Nanobody variants against ribosomal silencing factor RsfS

The target was ribosomal silencing factor RsfS from Actinomycetota: MPATEHATRLTLAAARAAADKKAEHLAAIDVSERLGLTDVFLLASGSNDRHVHAIVDAVDEAMHGAGVKRRTREGFADAHWVLVDYGDVVVHVLQNEDREFYSLERLWKDCPAVELPADLTQPDGPKEDEGGGREDAAS

The starting nanobody, numbered sequentially along its chain, was: QLQLVESGGGLVQAGGSLRLSCTASGSTYNMGWFRQGPGKEREFVAYISYGYALIYYADSVKGRFTISRDNAKNTLYLQMNSLKSEDTAVYYCAASTLPFFFYFDVWGKGTRVTVSS

Here is the predicted structure of the unmutated complex.
């Protein structure tokens, strides 16, 4: 069975939170037919420890706001590869240098992608009015 | 090449216990146990992350099996209690050279477990 609509909605919320913190290399993978324990892996990258922490914290806040508590987390203190289990969605947040060492094609060969809106996968969007506005900071 | 060697399989009566071990020839990230029963496809049994924080079980073994690992010895364990005939299978150790969740790229040759009723 493909990932549920609920898992997809949670994935988009997590991805939006990560993108708001300027996470890089956002990707989501439908693993529901392989594992049966979770539906979606969300992948994100940050440039350093603080950036990874900010991404993880933002995702955790968004998931809490969507009514989902973190089941467990690993690697947060070291911040090179953080795994966060939300049940239907498992989030991986890595430093860029760790992401570049690994081949992501192996993950995608076996499972279909969950499409993310293009505005979530861009590093920096168009600027709007500074005074009332939005401004996403680069890490 | 990273290699995995399982041990501890054997014949046991229903209701009994066995402990499987798997020794890796070097460091790994995540590890897990899979099994293949007669005429069946290989199925997931248990998973443990490198940092020990992420541990998962197949529903059919929850409460009966316990996965653990000792990173200093590069060894994975599966304590199997309250064994049932349905647990009869070849049990495979699996490991990952990448830290991705539920990704496995190294496999052992397996150890046989037979549960007699």

All the structures and binding effects here were computed, not measured.

The first step was Y50R/L98I. The binder's Y50 only grazed target E74, while its L98 rested against target Y102. Predicted affinity increased greatly, and both changes were carried forward. R50 and I98 kept the same partners, but binder A53 gained a backbone hydrogen bond to target E74, and binder F100 reached target F41 and L43. The nanobody may have settled more snugly, though neither change can take the credit alone.

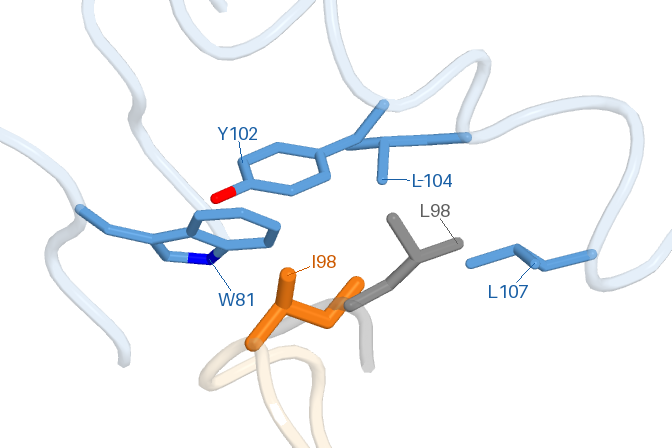
L98I, with the old side chain gray, the new one orange, and target W81, Y102, L104 and L107 blue. Throughout, dashed lines are the polar contacts of just the one model drawn; the text counts only contacts that most of the models share.

Next, Y103R replaced a tyrosine that lay against target L107. The variant came out far behind in the prediction and could not be placed reliably on the target. A charged arginine was probably a poor substitute for a ring covering a hydrophobic leucine.

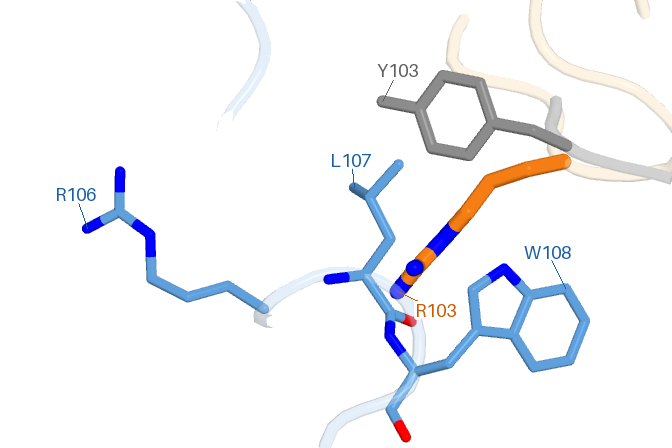
Y103R overlaid on the earlier design's pose, beside target R106, L107 and W108.

I98R put arginine in place of the isoleucine touching target Y102. Computed binding went down sharply, and no convincing bound arrangement emerged. The likely difficulty was bringing a charge to a position that had made a nonpolar contact.

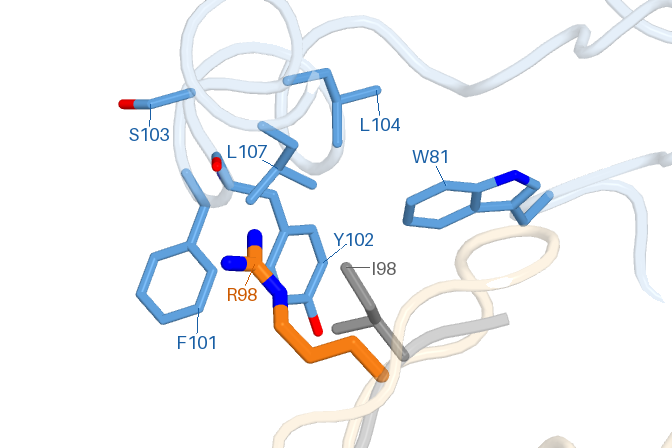
I98R overlaid on the earlier design's pose, near target W81, Y102, L104 and L107.

The fourth step was F101Y/Y103K. Binder F101 sat against target F41, L83 and V90, and binder Y103 against L107. The pair was computed to be strongly unfavorable, leaving the binding mode uncertain. Both changes added polarity at hydrophobic contacts, so either could have been responsible.

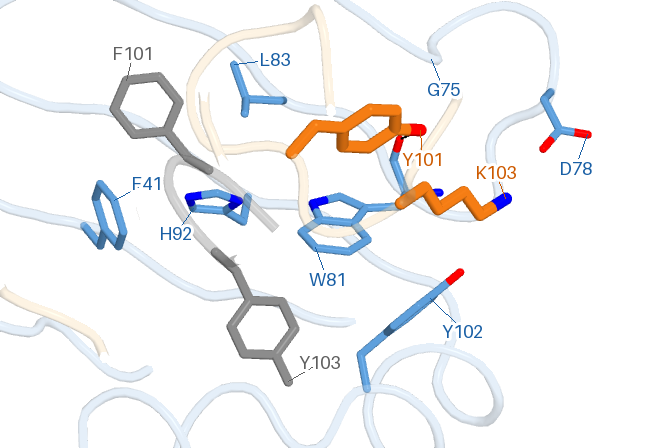
F101Y/Y103K, shown with target residues including F41, W81, L83 and H92.

Then came A53G/F100G. Binder A53 touched target E74 and made backbone hydrogen bonds to T72 and E74, while F100 nestled among target F41, L43, W81, H92, L104, L107 and W108. Predicted affinity decreased steeply, with no dependable model of the complex. Removing the ring plausibly emptied a hydrophobic pocket, although glycine at either position could also have loosened its loop.

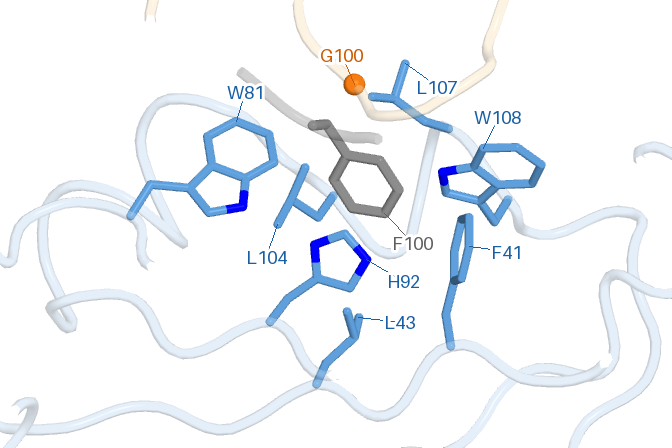
F100G among target F41, L43, W81, H92, L104, L107 and W108.

With I98W, the isoleucine beside target Y102 became tryptophan. This came out behind in the prediction, so I98 stayed. The larger ring kept Y102 and also reached target L104 and L107, so the contacts alone did not explain the loss. Its bulk may have strained the loop.

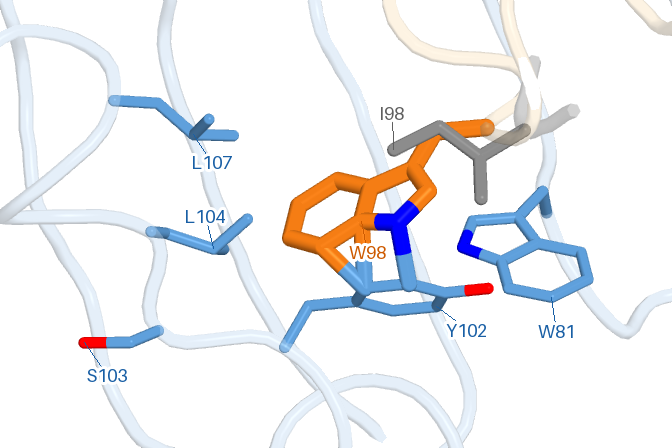
I98W beside target W81, Y102, L104 and L107.

In the seventh step, Y52K replaced a tyrosine that only brushed target E74. Computed binding went up, and K52 joined R50 and I98 in the best design so far. The new residue formed a backbone hydrogen bond to E74. Its positive charge may also have suited the nearby glutamate, although no salt bridge was seen.

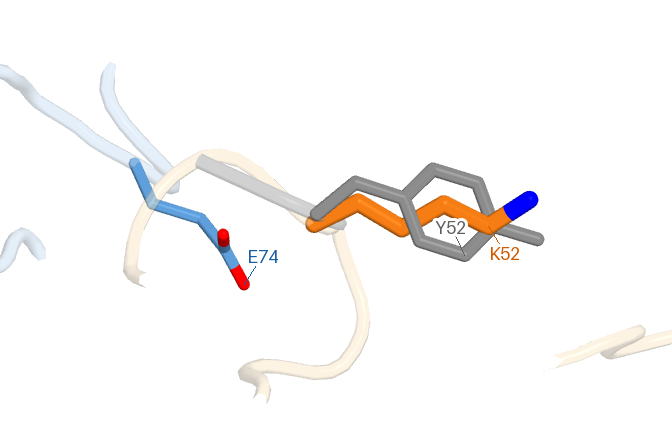
Y52K next to target E74.

G51A/Y56F altered two hydrogen-bonding residues. Binder G51 made a backbone bond to target E74, and Y56 leaned on target L37 while bonding to D85. The combination came out far behind in the prediction. A51 still touched E74 and F56 still touched L37, but both bonds vanished, as did the one from binder A53 to target T72. New packing by binder L54 and F101 apparently could not compensate. Phenylalanine lacks the hydroxyl for D85, and alanine may have shifted the backbone, but their effects could not be separated.

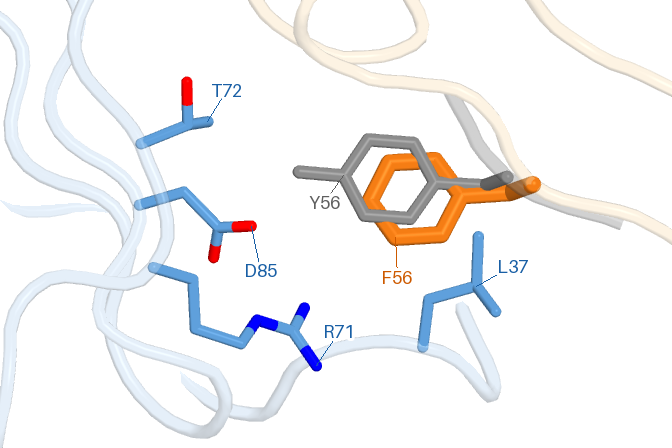
Y56F with target L37, R71, T72 and D85.

The ninth step, L54F, exchanged a leucine in contact with target T72 and E74. It was computed to be favorable and became part of the best design so far. The phenylalanine kept those neighbors and added target R73, L83, V84 and D85. Its broad, flat ring probably covered these strands more fully than leucine could.

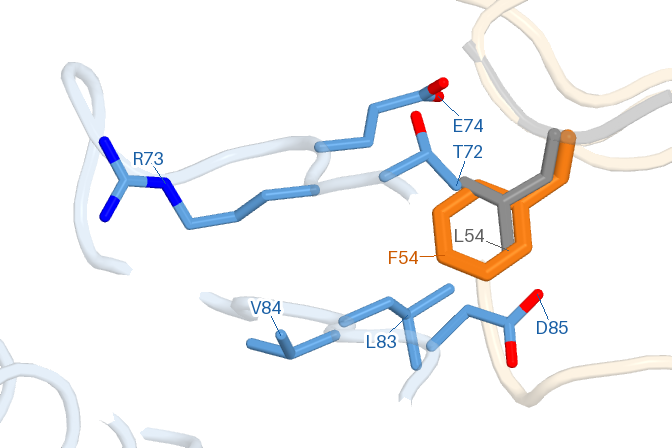
L54F against target T72, R73, E74, L83, V84 and D85.

P99I replaced the proline resting on target W81. There was a large decrease in predicted affinity. Isoleucine still touched W81, so the contacts offered no clear explanation. Proline restricts the backbone, and it may have held the loop in a shape that presented the neighboring aromatic residues.

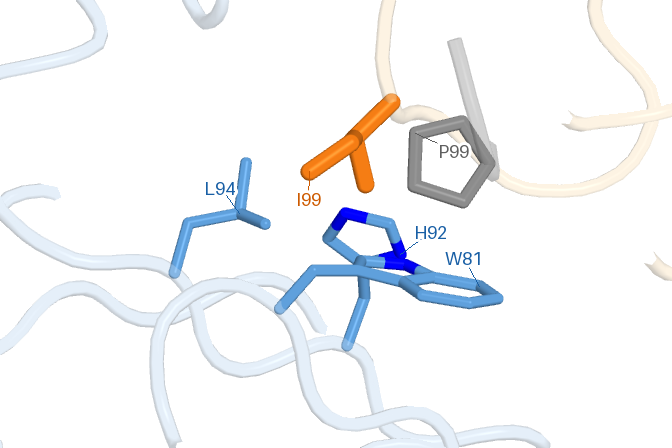
P99I near target W81, H92 and L94.

The next change, F100M, swapped the ring then surrounded by target F41, L43, W81, H92, L104 and W108. Computed binding was essentially unchanged, and F100 was retained. Methionine kept F41, W81 and W108, while binder F101 picked up target L83. A long, flexible hydrophobic chain seemed able to fill enough of the pocket.

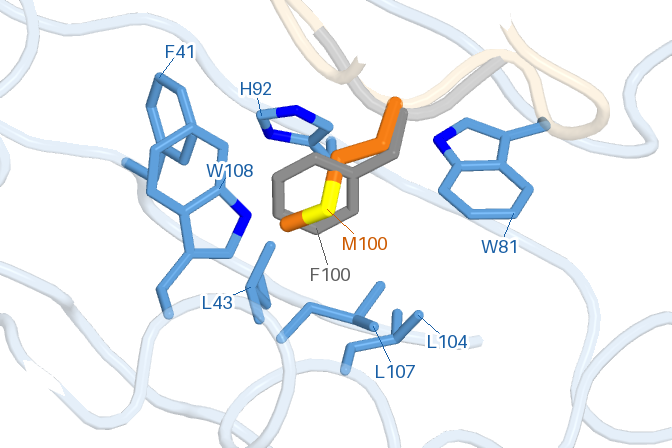
F100M among target F41, L43, W81, H92, L104, L107 and W108.

F54L/F100G changed both the ring lying across the target strands around E74 and L83 and the ring in the pocket around W81. This was computed to be highly unfavorable, and the nanobody had no well-defined placement. The variant differed from the seventh step's design only by F100G, which tied the loss of a defined complex to that change, probably through the emptied pocket.

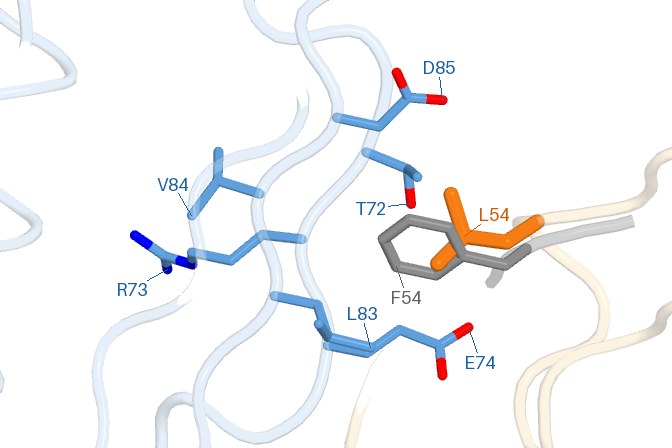
F54L beside target T72, R73, E74, L83, V84 and D85.

In S49Y/Y103M, the outgoing serine had hydrogen-bonded to target E74, and the outgoing tyrosine had covered target L107. Computed binding went a long way down, without a trustworthy bound structure. Crowding near E74, loss of the ring on L107, or both could have been the cause.

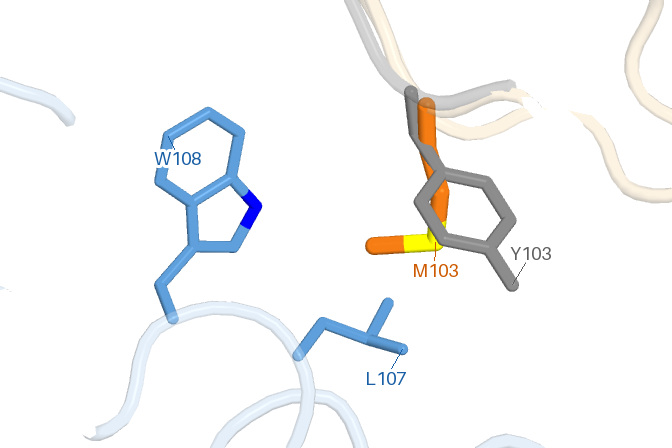
Y103M overlaid on the earlier design's pose, with target L107 and W108.

Y56W replaced the tyrosine that touched target L37 and bonded to D85. The prediction put this variant far behind and gave it no reliable position on the target. Tryptophan is bulkier and, like the phenylalanine tried earlier, lacks the hydroxyl, suggesting that an aromatic ring alone was not enough here.

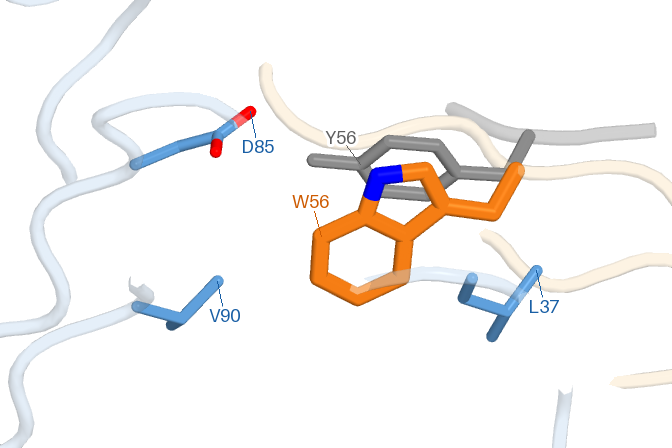
Y56W with target L37, D85 and V90.

F100L put leucine where phenylalanine met target F41, L43, W81, H92, L104 and W108. Predicted affinity decreased, and the change was dropped. Leucine kept only W81 and W108, although binder F101 gained target L83. Unlike methionine, it lost target F41, so its shorter, branched chain may not have reached deeply enough.

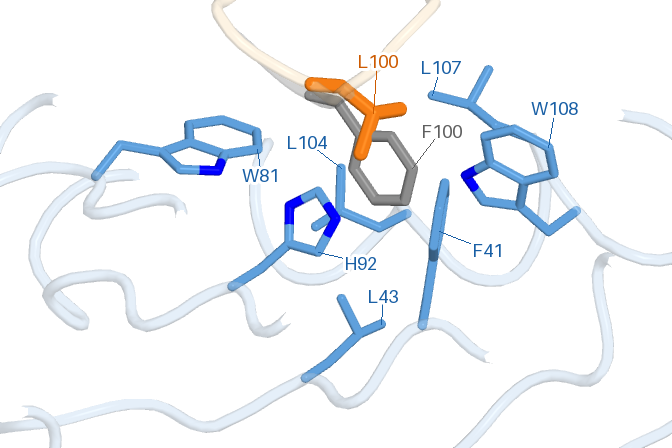
F100L among target F41, L43, W81, H92, L104, L107 and W108.

The best design overall carried Y50R/Y52K/L54F/L98I and came out far ahead of the start in the prediction, with a confidently modelled interface. Its sequence was: QLQLVESGGGLVQAGGSLRLSCTASGSTYNMGWFRQGPGKEREFVAYISRGKAFIYYADSVKGRFTISRDNAKNTLYLQMNSLKSEDTAVYYCAASTIPFFFYFDVWGKGTRVTVSS

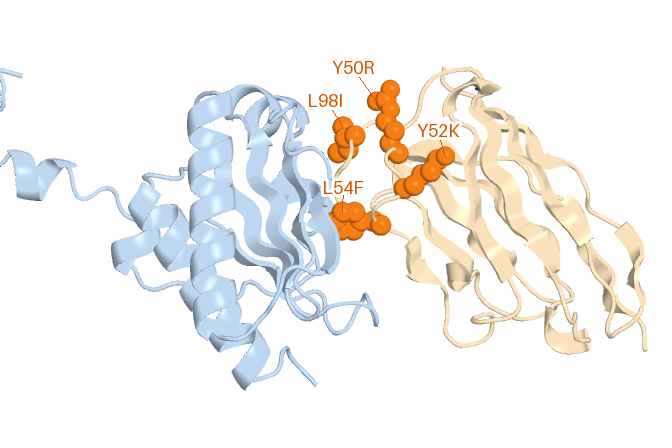
The whole final complex, with the target pale blue, the binder pale orange, and the side chains that differ from the start as orange spheres.

So what did RsfS want from a binder? The predictions favored a hydrophobic loop, with binder F100 filling the pocket around target F41, W81 and W108, where methionine served about equally well. In the final model, binder I98 and P99 lay on target W81, binder F101 on F41 and V90, binder F102 on L35 and L37, and binder Y103 on L107.

They also favored hydrogen bonds to the target's acidic strands. The binder's small S49, G51 and A53 bonded to target E74, with A53 also bonding to T72, while binder Y56 bonded to target D85 and the ring of F54 spread across the strands. Lysine was preferred to tyrosine at binder position 52, although its backbone bond was absent from the final model, and R50 was never tested apart from I98.

The predictions argued against arginine at binder positions 98 and 103, tryptophan at 56 and 98, isoleucine in place of P99, and leucine or glycine at 100. Paired changes that disturbed the hydrogen-bonding residues or added polarity to the hydrophobic loop were also disfavored, and touching more of the target did not by itself raise predicted affinity.